# Substitutions in a minibinder against an Oscillibacter recombinase family protein

The target was a recombinase family protein from Oscillibacter. Its site combined a hydrophobic, largely helical patch with a strand available for backbone hydrogen bonding, bordered by charged residues.

Target sequence: MANAVRTVSRAAIYCRGGSHEAQGRLCKEEILAHENWTLADTYADAEIPDSQTRDSRTAFNRMLEDCRKGKLDKIVTMSVSRFARNLPDGLAILRELAAAGVTVHFVKESIDTESLLAQAVRE

Starting binder, 92 residues: ESEYMRIAKRLALKAMKNVLGVKEPDKAAVYAMPLNDTKTGKPKILFEIVYDDDGEEVTWYGVYDPEKKTAKLKEVTDDDDKSPEITLVDDN

Predicted complex (target, then binder):
Amino acid sequence: MANAVRTVSRAAIYCRGGSHEAQGRLCKEEILAHENWTLADTYADAEIPDSQTRDSRTAFNRMLEDCRKGKLDKIVTMSVSRFARNLPDGLAILRELAAAGVTVHFVKESIDTESLLAQAVRE
Amino acid sequence: ESEYMRIAKRLALKAMKNVLGVKEPDKAAVYAMPLNDTKTGKPKILFEIVYDDDGEEVTWYGVYDPEKKTAKLKEVTDDDDKSPEITLVDDN
């Protein structure tokens, strides 16, 4: 089996809350700043007062399903808090995404989950 | 216990005592995960501190840069874009 070759990453934008137009613009600028990324889709949810109901994250769940189907390689979102209200739930989702070959890029914090992808491939 | 978790707990304790004024740091929950800087690829640590303040759950998250030995912390609120960012120096 040949070693992985870097390819164009199909990136999704995820936005949450009333400022999602600004989030979308900033995330798009981030994608355009990377030569090997392309915008595949945009997912947006309304503001969630807490994370107790999954119905209020309908676009997030569709995005996860698209990741499971192999349609996406990367999620770009403005911040960790836009992605997850608490880290234990976020960690499980990030590990699931890495197992499906999907990384997450947090624009505000300037961090990503590339290391989780490498770890998941070795298992 | 992972190295990043040990570092996160040390940083969380320092933050709780020196910056956040938490009365009972031993009762706080600390979560962490290793991530990478988007420009350099070098490791960073994302951590979260959850504690009770007079019956209200308070959450802060921080991103630690091991090379700069600083962590940037923000309180998680309904409008976290407006929460002030606090810098914690790790002079370990």
């Amino acid at each position: 089996m040949a070693n992985a070759v870097r390819t164009v990453s199909r990136a999704a934008i995820y936005c949450r809350g009333g400022s999602h137009e600004a989030q979308g613009r900033l995330c798009k600028e981030e994608i355009l700043a990377h030569e090997n990324w392309t915008l595949a889709d945009t997912y947006a949810d309304a503001e969630i007062p807490d994370s107790q109901t999954r119905d209020s994250r309908t676009a997030f769940n569709r995005m996860l399903e698209d990741c499971r189907k192999g349609k996406l390689d990367k999620i770009v979102t403005m911040s960790v808090s836009r992605f997850a209200r608490n880290l234990p739930d976020g960690l499980a989702i990030l590990r699931e995404l890495a197992a499906a070959g999907v990384t997450v890029h947090f624009v505000k914090e300037s961090i990503d989950t590339e290391s989780l992808l490498a770890q998941a491939v070795r298992e | 216990e992972s190295e990043y978790m040990r570092i996160a707990k040390r940083l969380a304790l320092k933050a709780m005592k020196n910056v956040l004024g938490v009365k009972e740091p031993d009762k706080a929950a600390v979560y962490a995960m290793p991530l990478n800087d988007t420009k350099t690829g070098k490791p960073k640590i994302l951590f979260e501190i959850v504690y009770d303040d007079d019956g209200e759950e308070v959450t802060w998250y921080g991103v630690y840069d091991p090379e700069k030995k600083t962590a940037k912390l923000k309180e998680v609120t309904d409008d976290d874009d407006k929460s002030p960012e606090i810098t914690l120096v790790d002079d370990n």

All structures and effects on binding described here came from structure prediction, not from experiments.

Initially, the binder's first strand laid Tyr31, Met33 and Leu35 across a target surface that included Leu87, Leu91, Leu94 and Ile111. Binder Asn36 and Thr38 paired with the target's strand, and an acidic binder loop lay beside target Ser81 and Arg82. Each round altered the best design so far, beginning with this one.

1. Asparagine in place of Tyr31, lysine in place of Val63 and glutamate in place of Asp81 were predicted to impair binding severely. Tyr31 had covered target Leu87 and Pro88, Val63 had touched target Glu109 and Ile111, and Asp81 had formed salt bridges with target Arg82 and Lys108. The variant could not be placed reliably; lost hydrophobic cover was a plausible cause, but no substitution was tested alone.

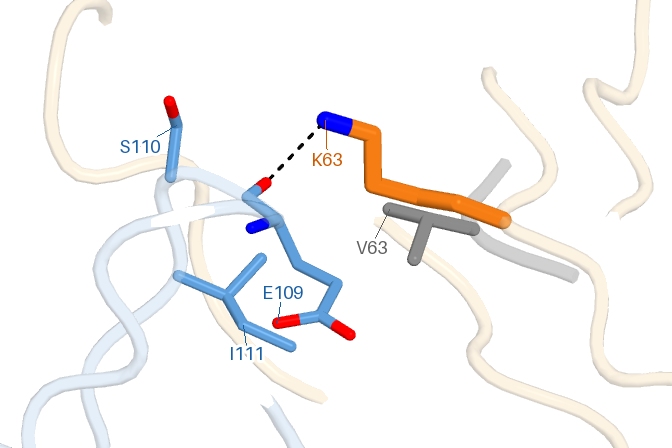
Lysine in place of binder Val63 near target Glu109 and Ile111, with the old side chain gray, the new one orange and target residues blue. Dashes in these pictures mark polar contacts in a single prediction; the description keeps to bonds found in a majority of the models.

2. With phenylalanine in place of Met33, tyrosine in place of Pro34 and serine in place of Asn36, all on the first strand, the design ranked worse. Phe33 kept target Leu91 and Leu94 but lost Leu116, while Tyr34 leaned on target Ser115. Ser36 retained the backbone pairing with target Asp112 but dropped the hydrogen bonds to target Ser115, perhaps because it was too short.

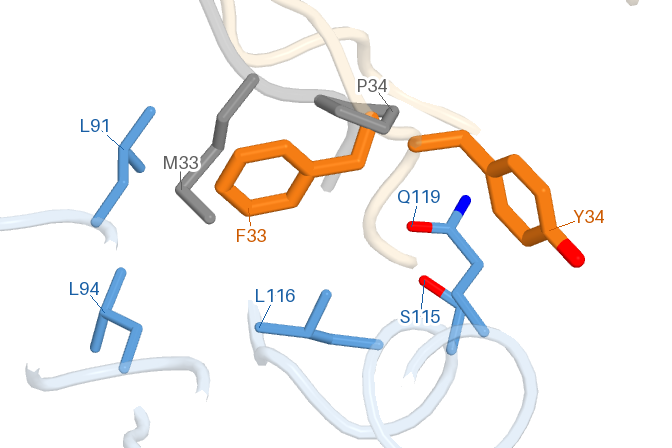
Phenylalanine and tyrosine in place of binder Met33 and Pro34, near target Leu91, Leu94, Ser115 and Leu116.

3. Lysine in place of Leu46 was computed to be highly unfavorable. From the second strand, leucine had rested against target Val80 and Leu87. Lysine gave no dependable binding geometry, probably reflecting the cost of burying a charge there.

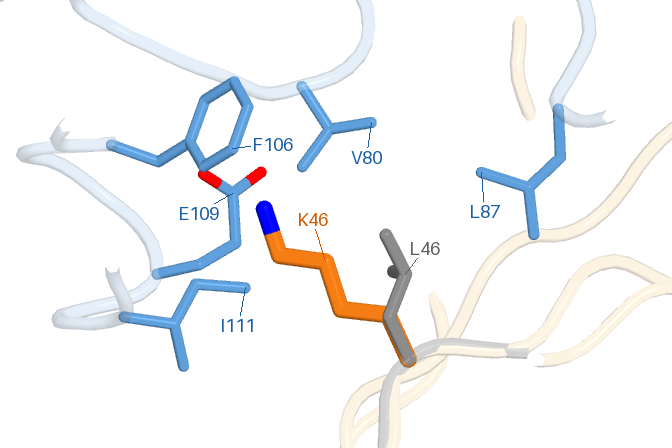
Lysine in place of binder Leu46, overlaid on the earlier pose near target Val80 and Leu87.

4. A large reduction in affinity was expected from tryptophan in place of Met33, glutamine in place of Leu35 and lysine in place of Thr38. The original residues had spanned the target's helical leucines and its strand around Ile111. Added bulk, polarity or charge could each have interfered, but the modelled complex was too uncertain to say.

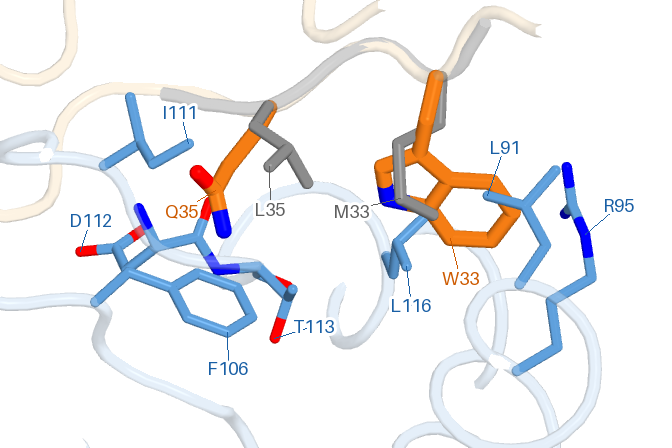
Tryptophan and glutamine in place of binder Met33 and Leu35, overlaid on the earlier pose near target Leu91 and Ile111.

5. Leucine in place of Phe47, asparagine in place of Asp78 and glutamate in place of Asp80 left predicted binding about the same. Position 47 lost only a glancing contact. In the loop, Asn78 hydrogen-bonded to the backbone of target Asp50, and Glu80 kept the bond to target Ser81 while adding a salt bridge to target Arg16. The extra contacts brought no net benefit, and the starting design stayed.

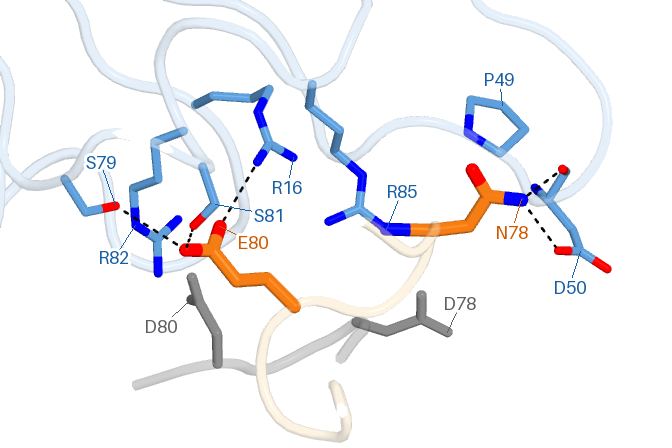
Glutamate and asparagine in place of binder Asp80 and Asp78, near target Arg16, Asp50 and Ser81.

6. Aspartate in place of Asn36 was computed to be roughly neutral and was not kept. It preserved the hydrogen bonds to target Asp112 and Ser115 but set a negative charge beside the former. A new salt bridge between binder Glu85 and target Lys108 may have compensated.

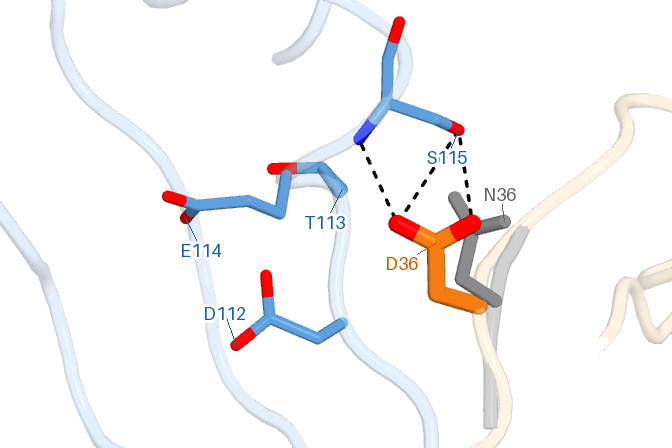
Aspartate in place of binder Asn36, near target Asp112 and Ser115.

7. Asparagine in place of Leu35, phenylalanine in place of Leu46 and histidine in place of Asp80 together ranked far worse. The leucines had contacted target Ile111, Val80 and Leu87, and the aspartate had bonded to target Ser81. No trustworthy arrangement emerged, possibly because two hydrophobic contacts were disturbed at once.

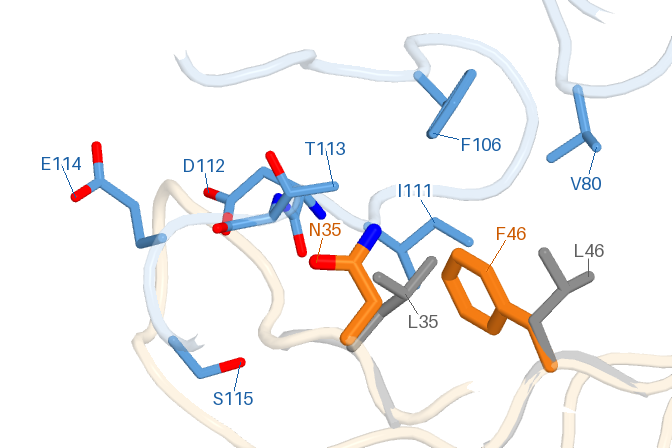
Asparagine and phenylalanine in place of binder Leu35 and Leu46, overlaid on the earlier pose near target Val80 and Ile111.

8. Serine in place of Thr38 was predicted to improve binding greatly, giving a new best design so far. This loop residue kept its backbone pairing with target Ser110, added another hydrogen bond to that residue's backbone and stopped touching target His105. Nearby, binder Asn36 gained bonds to target Asp112 and the backbone of target Glu114. Removing threonine's methyl group apparently let the segment settle better along the target's strand.

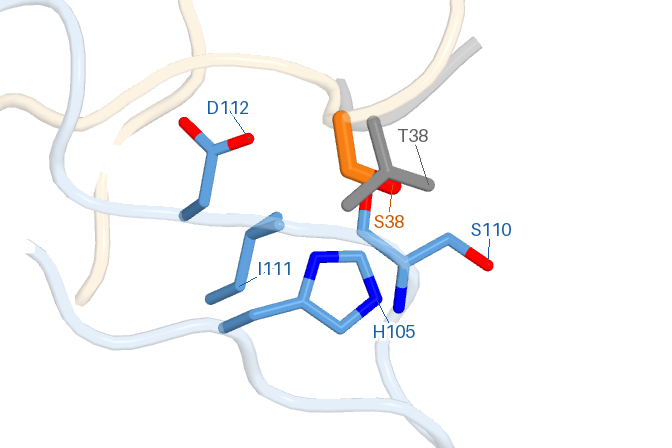
Serine in place of binder Thr38, near target His105, Ser110, Ile111 and Asp112.

9. On the Ser38 design, phenylalanine in place of Asp78 was expected to reduce affinity. The aspartate had formed a salt bridge with target Arg85, whereas the ring merely lay against it. That charge pair seemed worth more than relief from the nearby target acids Glu47 and Asp50.

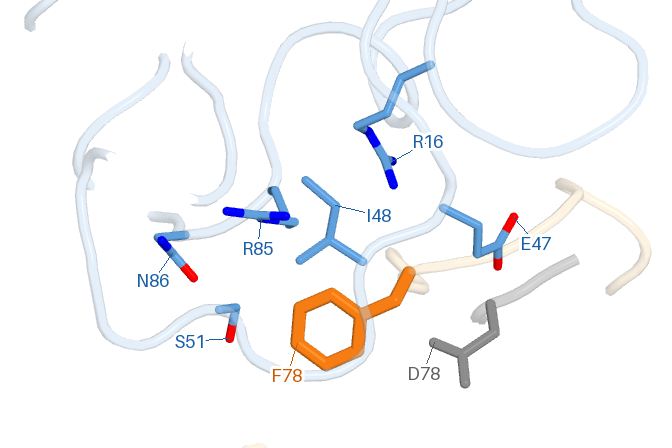
Phenylalanine in place of binder Asp78, near target Glu47 and Arg85.

10. The ranking hardly moved with tyrosine in place of Leu35, so leucine stayed. Tyrosine still touched target Ile111 and bonded to the backbone of target Glu109. However, the binder shifted, and its Met33 lost target Leu91, Leu94 and Arg95, suggesting that gains and losses cancelled.

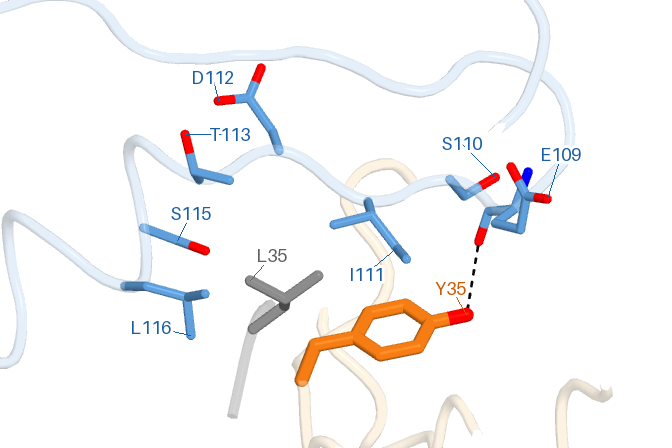
Tyrosine in place of binder Leu35, near target Glu109 and Ile111.

11. Methionine in place of Leu46 was computed to be strongly unfavorable. It maintained contact with target Val80 but lost target Leu87. Hydrophobicity alone therefore seemed insufficient, and leucine's branched shape probably helped it meet both residues.

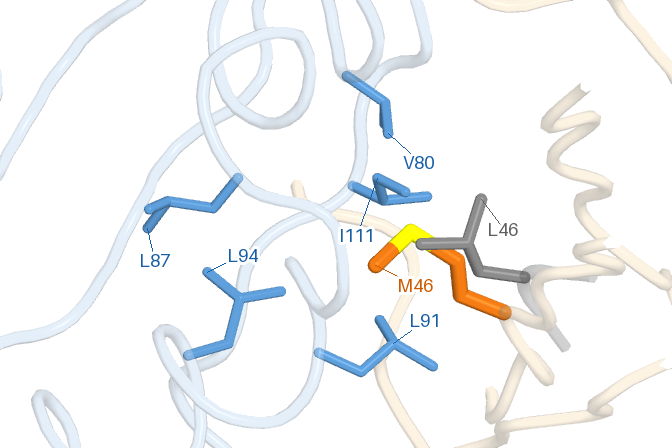
Methionine in place of binder Leu46, near target Val80 and Leu87.

12. Glutamine in place of Glu48, lysine in place of Thr59 and arginine in place of Lys74 were expected to enhance affinity, and joined Ser38 in the best design so far. On the second strand, Gln48 kept the bond to the target backbone at Leu87 and added one at Arg85, consistent with an amide both accepting and donating hydrogen bonds. On the third, Lys59 bonded to target Asn86, where threonine had only grazed target Arg85. Arg74 touched target Lys108 despite their like charges, and binder Tyr61 traded its bond to target Glu109 for one to the backbone of target Ala84. The credit could not be divided among the three substitutions.

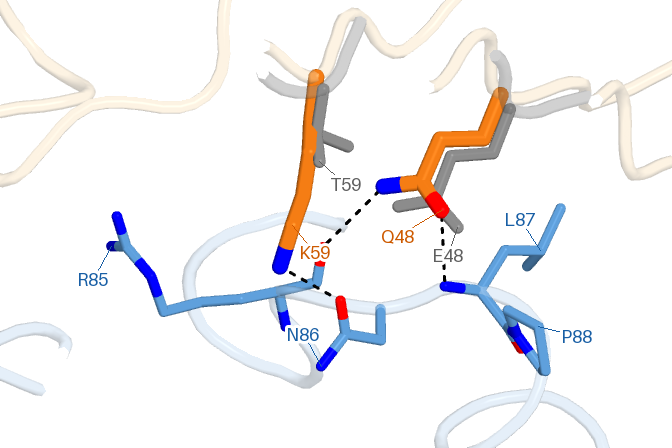
Glutamine and lysine in place of binder Glu48 and Thr59, near target Arg85, Asn86 and Leu87.

13. Predicted binding was essentially unchanged by asparagine in place of Asp37, which was not adopted. Both residues only brushed the target near Ser110, so the charge seemed to matter little, although some contacts elsewhere rearranged.

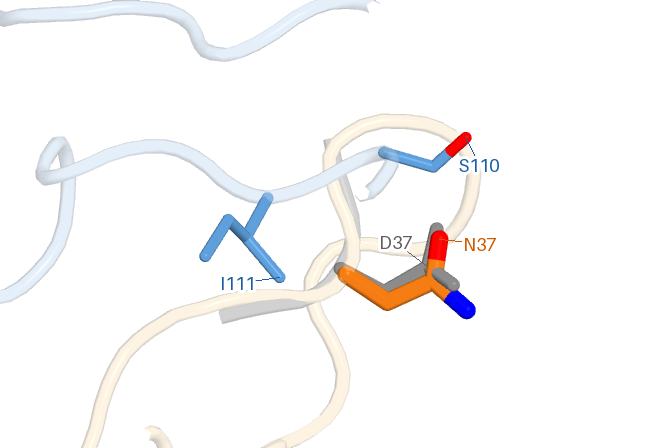
Asparagine in place of binder Asp37, near target Ser110 and Ile111.

14. Isoleucine in place of Leu35, glutamate in place of Gln48 and histidine in place of Lys59 were predicted to impair binding sharply. Ile35 still met target Ile111, but Glu48 lacked the bond to the backbone of target Arg85, and His59 scarcely reached target Asn86. Binder Tyr61 also lost its bonds to the target backbone at Ala84 and Leu87. Erosion of this polar network was a likely contributor, though isoleucine could not be ruled out.

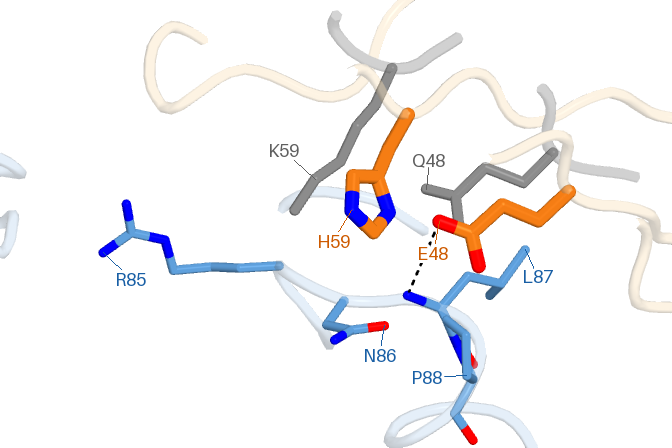
Glutamate and histidine in place of binder Gln48 and Lys59, near target Arg85, Asn86 and Leu87.

15. Proline in place of Glu57 ranked about level with the best design so far and was not carried forward. Neither residue made a lasting target contact from this third-strand position, which may explain the tolerance.

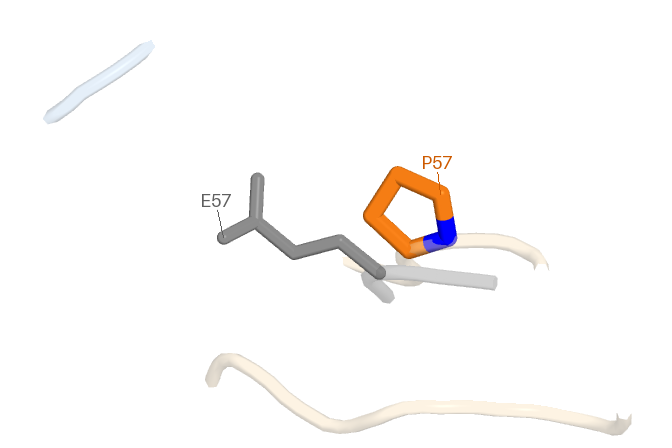
Proline in place of binder Glu57, with no target residue close enough to draw.

16. Glycine in place of Ala32 had little computed effect, and alanine remained. Both only skimmed target Leu87 from the first strand, suggesting that the methyl group contributed little to the interface.

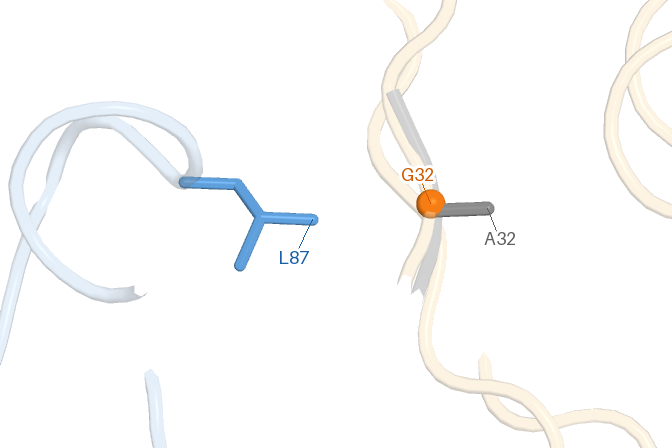
Glycine in place of binder Ala32, near target Leu87.

The best design overall came from round 12 and ranked far better than the start. It carried serine in place of Thr38, glutamine in place of Glu48, lysine in place of Thr59 and arginine in place of Lys74.

Final binder: ESEYMRIAKRLALKAMKNVLGVKEPDKAAVYAMPLNDSKTGKPKILFQIVYDDDGEEVKWYGVYDPEKKTAKLREVTDDDDKSPEITLVDDN

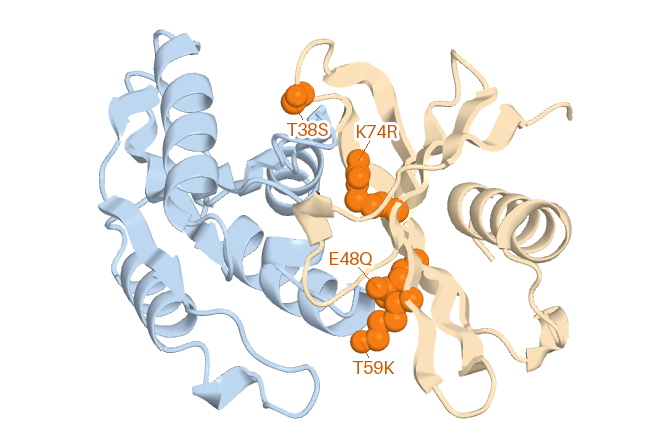
The final complex, with the target pale blue, the binder pale orange and side chains that differ from the start as orange spheres.

For this target, the predictions favored a closely fitted hydrophobic center flanked by hydrogen bonds to the target's backbone. At the center, they preferred leucine at binder position 46 against target Val80 and Leu87, accompanied by binder Tyr31, Met33, Leu35 and Val63. Along the target's strand, they favored a small serine at binder position 38, with asparagine or aspartate at 36. Against the target segment from Ala84 to Leu87, they favored hydrogen bonding by binder Gln48, Lys59 and Tyr61, although the first two were introduced only together with Arg74. Binder aspartates 78, 80 and 81 complemented the target's arginines.

The clearest things to avoid, according to the predictions, were lysine or methionine at binder position 46 and phenylalanine at 78. Combinations that put polar residues into the hydrophobic face also fared badly, while substitutions at the peripheral binder positions 32, 37 and 57 made little difference.